# Nanobody design against a Lactobacillus rhodanese domain

The target is a rhodanese domain-containing protein from Lactobacillus.

Target sequence: MHKISTKTLKKILLDNPNIHLIDVRTPIEFAFGHVPESINFPVEEINQFNFPKDDKYYFICHAGSRAKHACNQLQKRGYTNITHVTDGFSSWNGEVESGF

Starting nanobody, numbered sequentially along the chain: QVQLQESGGGLVQAGGSLRLSCKASGITFSDYDFTWYRQAPGKERELVALIYTDGGTNTVDSVKGRFTISRDNVQNTVYLEMNNLKPEDTAVYYCNAAGVWSRENYWGQGTQVTVSS

This is the structural model for those sequences.
Amino acid sequence: MHKISTKTLKKILLDNPNIHLIDVRTPIEFAFGHVPESINFPVEEINQFNFPKDDKYYFICHAGSRAKHACNQLQKRGYTNITHVTDGFSSWNGEVESGF
Amino acid sequence: QVQLQESGGGLVQAGGSLRLSCKASGITFSDYDFTWYRQAPGKERELVALIYTDGGTNTVDSVKGRFTISRDNVQNTVYLEMNNLKPEDTAVYYCNAAGVWSRENYWGQGTQVTVSS
């Protein structure tokens, strides 16, 4: 499991805006603001995550703990290219998208 | 049994202020995000403000700068301070608690806010 900050994530998104960024916060947290192009997949549903195992995924939550849990669960299920965004959306200072 | 009790609503003239309270019991307060919603007659329930478990906040643009959400983790209470009230703020205001690790979701019964011109 790789680890990055939101500062590093911002640089990565400038280079490649099409990364698989998974936001494991609640739908309401996501709706009030999220990193553009991120996908909401709440942490309590992580056992239903079955995107392709050979792809690269980044996981973010509010402050890091839910994303760490999600990464650990998926690593046990054979996902090997997983990156934890350790400081979470609370530290995000890039572009923000809102929406229902 | 989980309970959310809103209070502090009432009738106020335009330009006035109200402070709504939402007292929570039967939950571990620190494990929940809280949201204020409102519903005007004939309209869908709409989001107003969110407060995270860590005290960070978001508000919708229509009330930004006028409404402030806060929480007191000692008193297990969430507040909505509403300033410079307008007639279009007239609605029933609901408190919502959402678990950040679960699908748990609880609603209060609502408190009426009426802003007269």

All structures and effects on binding described here are computer predictions, not laboratory measurements.

## Trial 1: D to H at position 33

The starting design is the first reference, the running best against which a trial is compared. Its CDR1 residue D33 lies against target E29, putting like charges close together.

With histidine, the design ranks lower. H33 still meets E29 and both touches and hydrogen-bonds to target T26, so the contacts leave the decline unexplained. D33 stays.

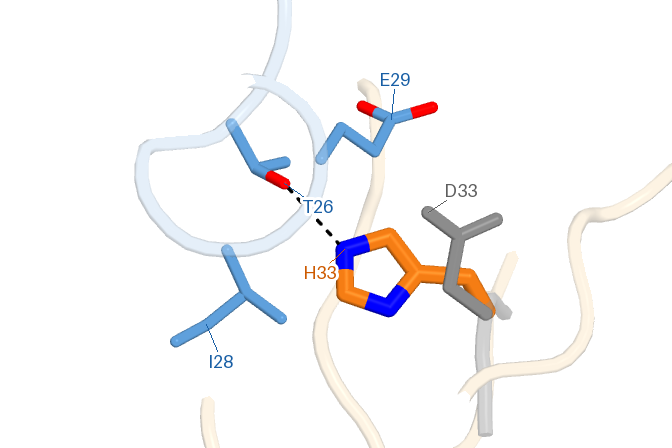
D to H at position 33 near target T26, I28 and E29, with the old side chain gray, the new one orange and target residues blue. Dashes in these pictures mark polar contacts in a single prediction; only those that persist from model to model count as bonds in the text.

## Trial 2: A to V at position 98

Binder A98, in CDR3, has no consistent contact with the target.

Valine leaves the ranking essentially unchanged. It reaches T26 in a target loop, but this small contact apparently adds little here, and the reference keeps alanine.

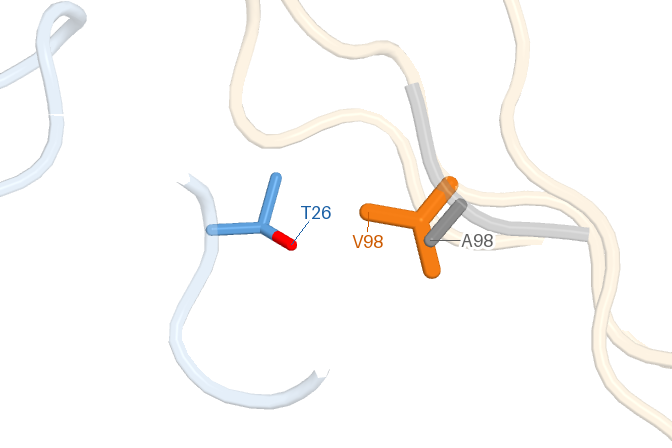
A to V at position 98, with target T26.

## Trial 3: R to Q at position 103

In the binder's CDR3, R103 rests against target E44 and E45 and forms a salt bridge with E45.

The replacement is predicted to weaken binding. Q103 touches only E44, so it may keep the cost of fitting a long side chain without the compensating charge pair. It is not adopted.

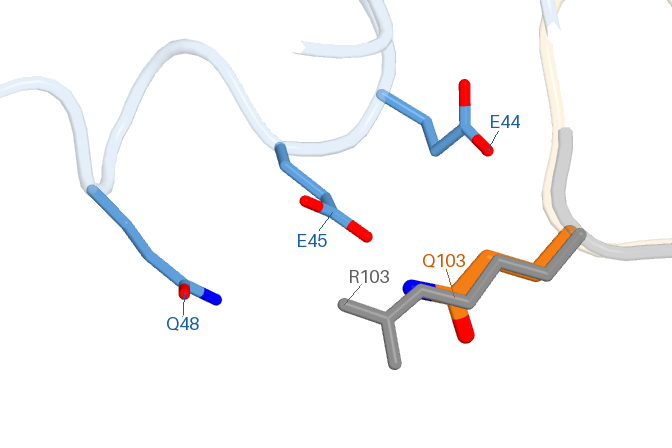
R to Q at position 103, with target E44, E45 and Q48.

## Trial 4: R to G at position 103

The same arginine, with its salt bridge to target E45, is exchanged for a residue with no side chain.

This design ranks higher and becomes the reference. G103 only grazes target E44, and framework residue L47 loses its contact with target I28. Since contacts are lost, the gain may come from the backbone: glycine permits turns that other residues adopt poorly, which could let CDR3 settle more comfortably.

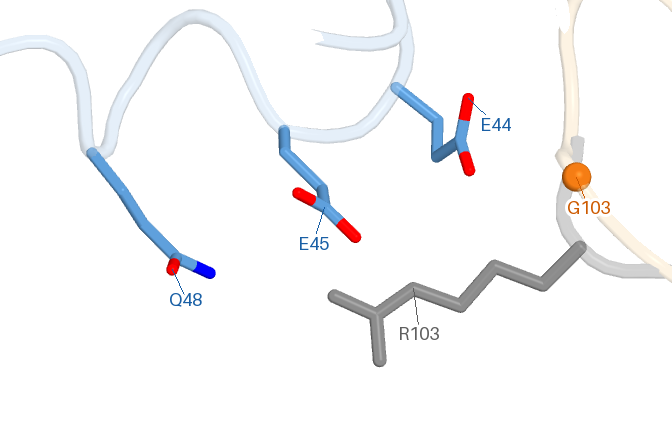
R to G at position 103, with target E44, E45 and Q48.

## Trial 5: G to K at position 99

G99 in the binder's CDR3 just brushes target T26.

By the model, the lysine variant is far less likely to bind, and it cannot be placed reliably on the target. The loop may need glycine's small size or flexibility here, though there are no dependable contacts to check. G99 stays.

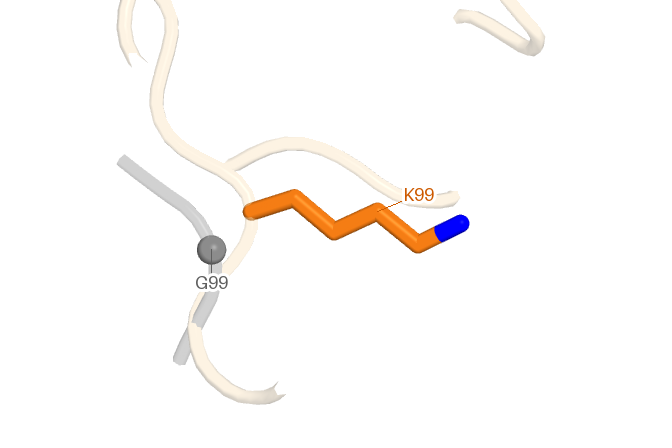
G to K at position 99, with no target residue near enough to be drawn.

## Trial 6: D to T at position 33

Binder D33 still sits against the similarly charged target E29.

Threonine is predicted to weaken binding and is not kept. T33 maintains the E29 contact without the charge, and binder L47 regains target I28. Both look helpful, so the contacts do not account for the result.

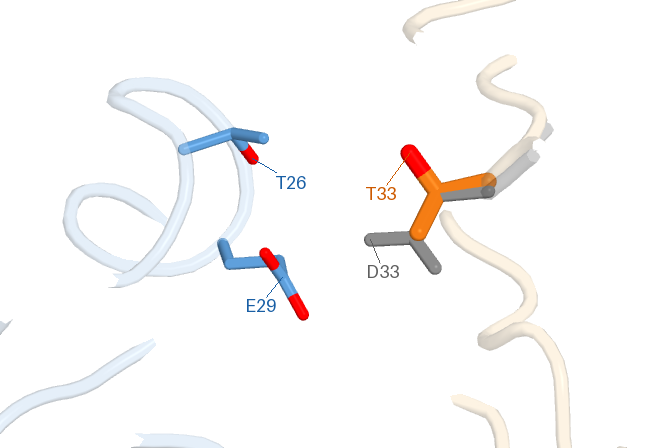
D to T at position 33, with target T26 and E29.

## Trial 7: L to M at position 50 and G to K at position 103

Binder L50, in CDR2, lies on E29 and F32 of a target helix, while G103 grazes target E44.

The pair ranks much lower and is dropped. M50 extends its contacts to target I28, and K103 meets E44 and restores the salt bridge to E45. Losing glycine's flexibility could outweigh these additions, but the effects of the two replacements cannot be separated.

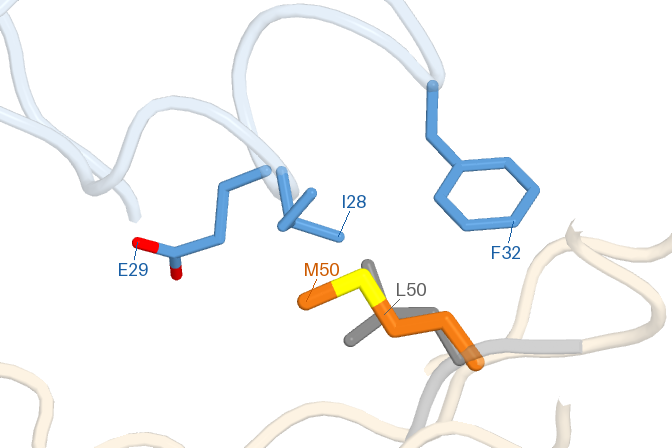
L to M at position 50, with target I28, E29 and F32.

## Trial 8: W to L at position 101

The large ring system of W101, in the binder's CDR3, spans target V43 and the helical residues S65, R66 and H69.

Leucine is predicted to weaken binding sharply, and no reliable bound arrangement emerges. It is hydrophobic but probably too small to cover the patch as tryptophan's broad, flat face does. W101 stays.

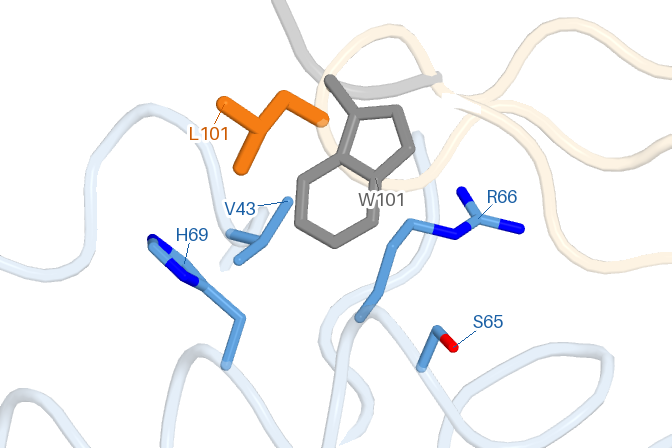
W to L at position 101, with target V43, S65, R66 and H69.

## Trial 9: L to I at position 50

Binder L50, which contacts target E29 and F32, gives way to its isomer.

The model finds this design more likely to bind, and it becomes the reference. I50 touches the same residues, while binder N58 gains a hydrogen bond to the backbone of target F32. Branching closer to the main chain may seat CDR2 more snugly against the helix.

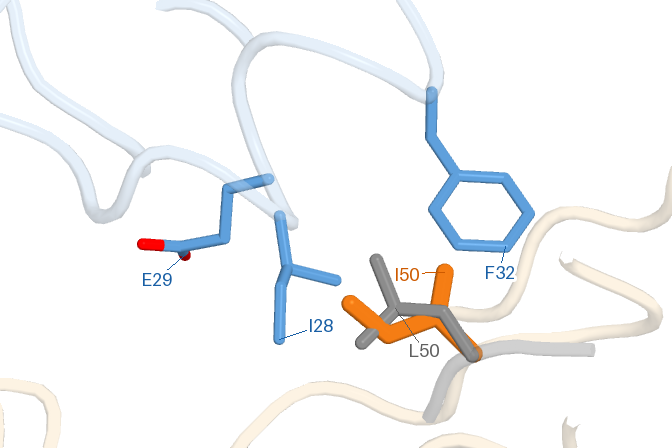
L to I at position 50, with target I28, E29 and F32.

## Trial 10: D to S at position 33 and I to F at position 50

Binder D33 and I50 both touch target E29, and I50 also meets F32.

The design ranks far lower, with no dependable placement on the target. A bulky ring at 50 might crowd the helix, or serine might offer too little surface at 33. Neither is tested alone, and both are discarded.

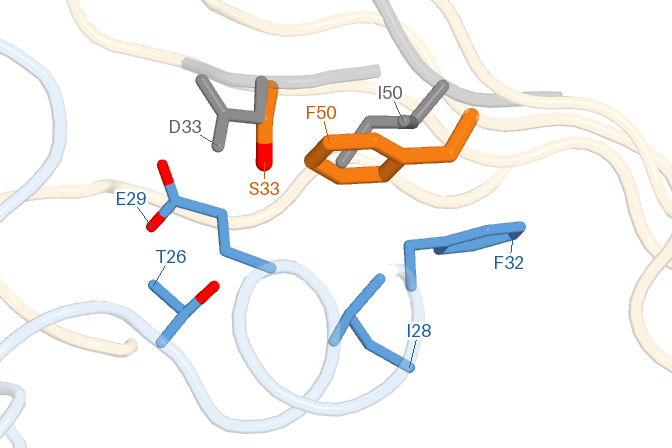
D to S at position 33 and I to F at position 50, with target T26, I28, E29 and F32.

## Trial 11: G to N at position 103

Binder G103 makes only glancing contact with target E44.

Asparagine makes the design much less likely to bind, by the model. N103 lies more fully against E44, but that seems a poor exchange for the room and flexibility of glycine, which stays.

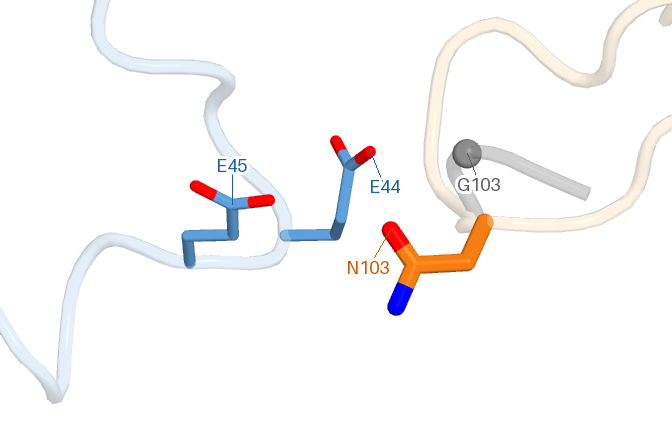
G to N at position 103, with target E44 and E45.

## Trial 12: D to T at position 33 and A to V at position 98

Binder D33 remains beside the like charge of target E29, and in this reference A98 lightly touches target I28.

Together the replacements are predicted to strengthen binding, and both are carried forward. T33 meets E29 without repulsion, V98 rests on target T26, and binder L47 and I50 both gain contact with I28.

Singly, on earlier references, T33 ranked lower and V98 made no clear difference. They may complement each other along this stretch of the target, or depend on replacements adopted since, such as I50.

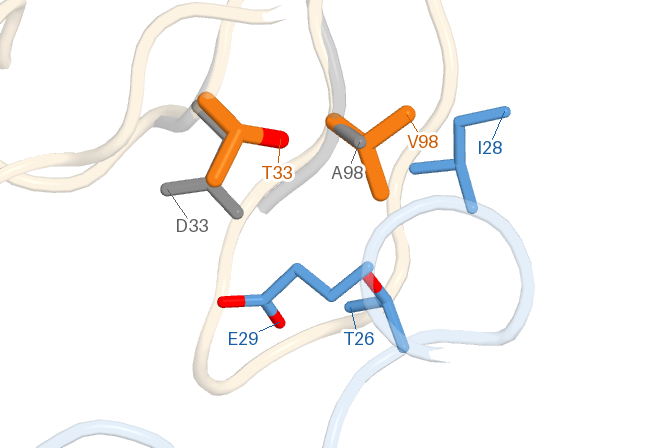
D to T at position 33 and A to V at position 98, with target T26, I28 and E29.

## Trial 13: S to N at position 102

S102, in the binder's CDR3, skims target E44.

The ranking holds about level, so serine stays. N102 is just as peripheral, although binder V98 picks up a contact with target I28. This side chain probably contributes little to the interface.

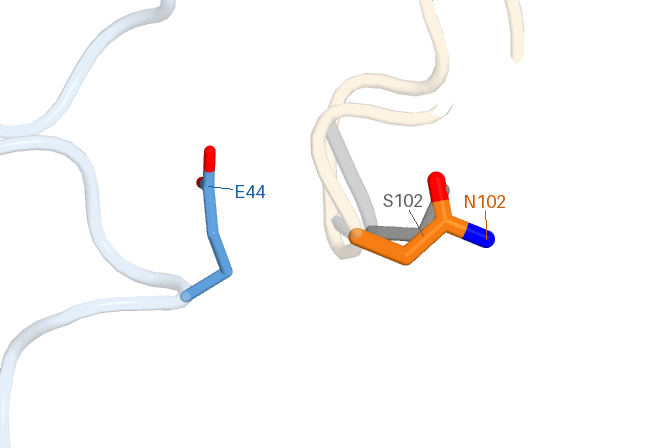
S to N at position 102, with target E44.

## Trial 14: V to I at position 100

Binder V100, in CDR3, lies against target R66 and hydrogen-bonds to it through its own backbone.

Predicted binding is about the same, and valine is retained. I100 preserves both interactions. A backbone bond needs no particular side chain, and the extra carbon appears to add nothing useful.

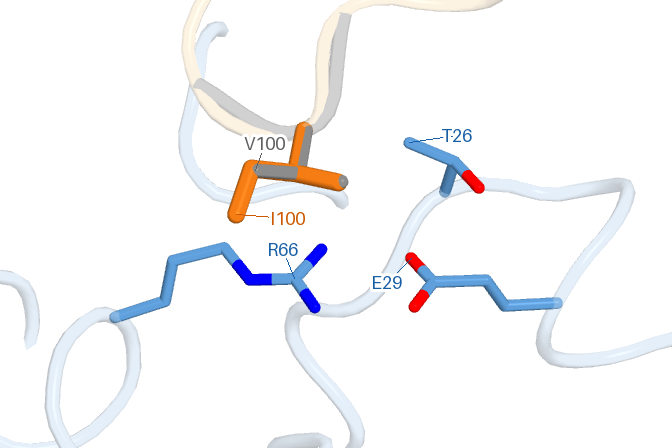
V to I at position 100, with target T26, E29 and R66.

## Trial 15: W to Y at position 101

Binder W101 covers target V43, S65, R66 and H69.

With tyrosine the design ranks far lower. Y101 hydrogen-bonds to S65 and still touches R66, but no longer covers V43 or H69, and binder V100 loses its backbone bond to R66. As with leucine, the smaller side chain seems unable to fill the site, so tryptophan stays.

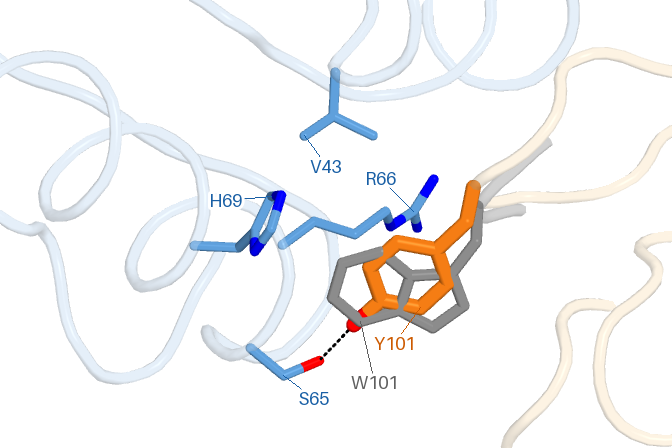
W to Y at position 101, with target V43, S65, R66 and H69.

## Trial 16: Y to F at position 52

Y52, in the binder's CDR2, rests against target E29 and H62.

Removing its hydroxyl is predicted to weaken binding greatly. F52 touches the same residues, though binder I50 loses contact with E29. The hydroxyl may suit these polar surroundings, but no hydrogen bond from it to the target is seen, and the contacts hardly explain so large a drop. Y52 stays.

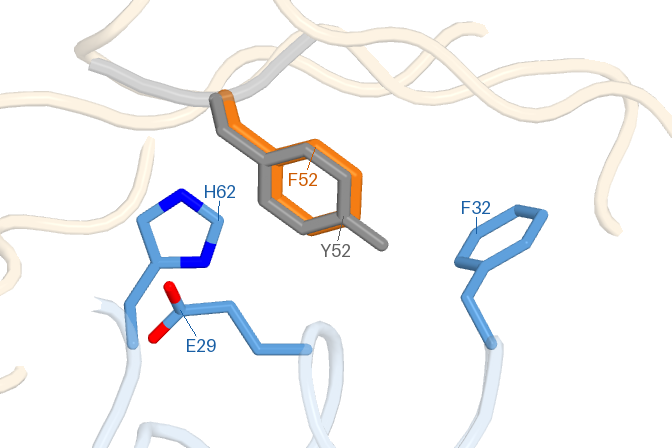
Y to F at position 52, with target E29, F32 and H62.

## Trial 17: G to T at position 103

Binder G103 sits at the edge of the interface, grazing target E44.

The threonine variant is far less likely to bind, by the model, and is set aside. T103 presses against E44, but its branched side chain probably restricts a backbone that benefits from freedom.

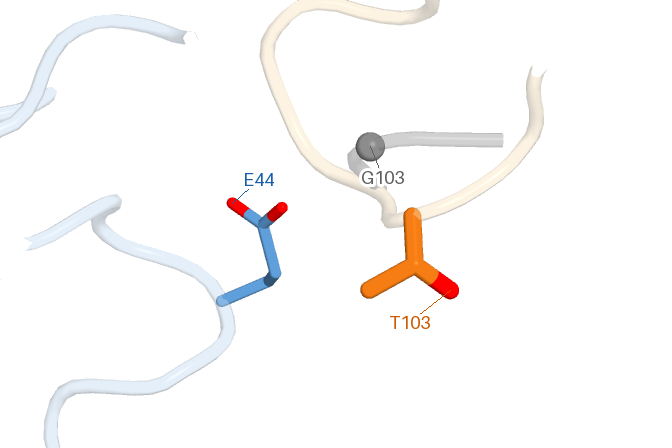
G to T at position 103, with target E44.

## Trial 18: I to H at position 50

Binder I50 now lies across target I28, E29 and F32.

Histidine ranks much lower, and I50 stays. H50 keeps I28 and F32 but loses E29. Elsewhere in the binder, T33 parts from E29, T35 parts from F32, and N58 loses its bond to the F32 backbone. A flat, polar ring seems to fit this largely nonpolar patch poorly and to unsettle its neighbours.

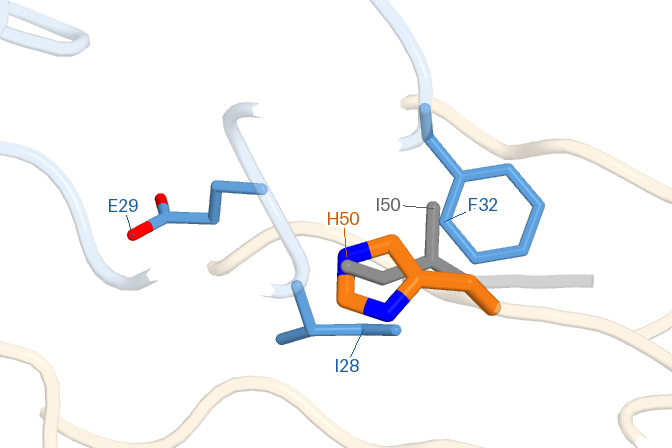
I to H at position 50, with target I28, E29 and F32.

## Trial 19: G to I at position 103

Binder G103, in faint contact with target E44, is exchanged for a branched hydrophobic residue.

A large weakening of binding is predicted, and glycine stays. I103 lies against E44 and hydrogen-bonds to it through its own backbone, while binder T35 loses target F32. Once more, added contact appears not to repay the loss of room or flexibility.

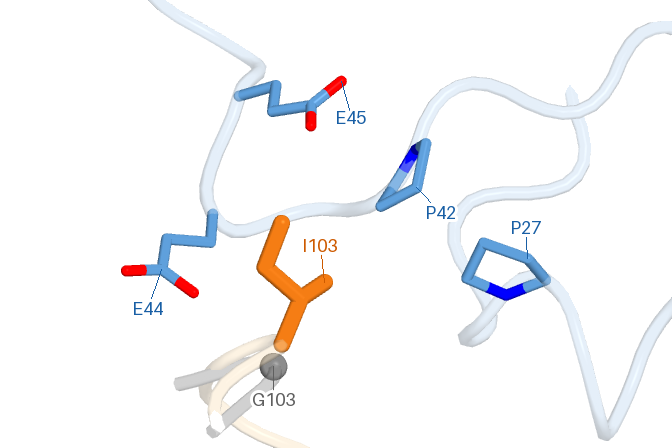
G to I at position 103, with target P27, P42, E44 and E45.

## The best design

The best design comes from trial 12. It carries D to T at position 33, L to I at position 50, A to V at position 98 and R to G at position 103. It ranks far higher than the start, and its interface is predicted with confidence.

Final sequence: QVQLQESGGGLVQAGGSLRLSCKASGITFSDYTFTWYRQAPGKERELVAIIYTDGGTNTVDSVKGRFTISRDNVQNTVYLEMNNLKPEDTAVYYCNAVGVWSGENYWGQGTQVTVSS

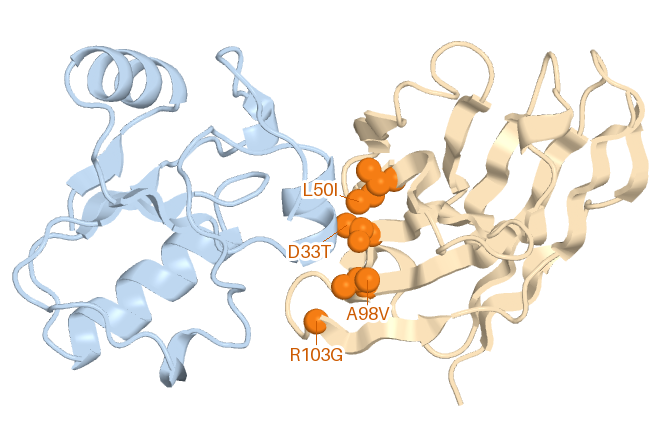
The whole final complex, with the target pale blue, the binder pale orange and side chains that differ from the start as orange spheres.

## What this target wants from a binder

The predictions favor compact side chains against the target helix bearing I28, E29 and F32. Binder T33, T35, L47, I50 and N58 cover it, with branched, nonpolar isoleucine preferred at 50. T33 is favored only in the design that also has V98 against target T26. Nearby, binder Y52 and D54 meet target H62, with D54 supplying a hydrogen bond, and tyrosine is strongly preferred to phenylalanine at 52.

On the target's V43, S65, R66 and H69 patch, the predictions favor the broad ring system of binder W101. Beside it, valine or isoleucine at 100 can lie on R66 and bond to it through the backbone. Serine and asparagine serve about equally at 102, while glycine is the best residue tried at 99 and 103.

The predictions argue against shrinking W101, removing the Y52 hydroxyl, placing histidine at 33 or 50, or putting lysine at 99. They also argue against adding a side chain at 103 to reach target E44 and E45, where even a salt bridge ranks below glycine.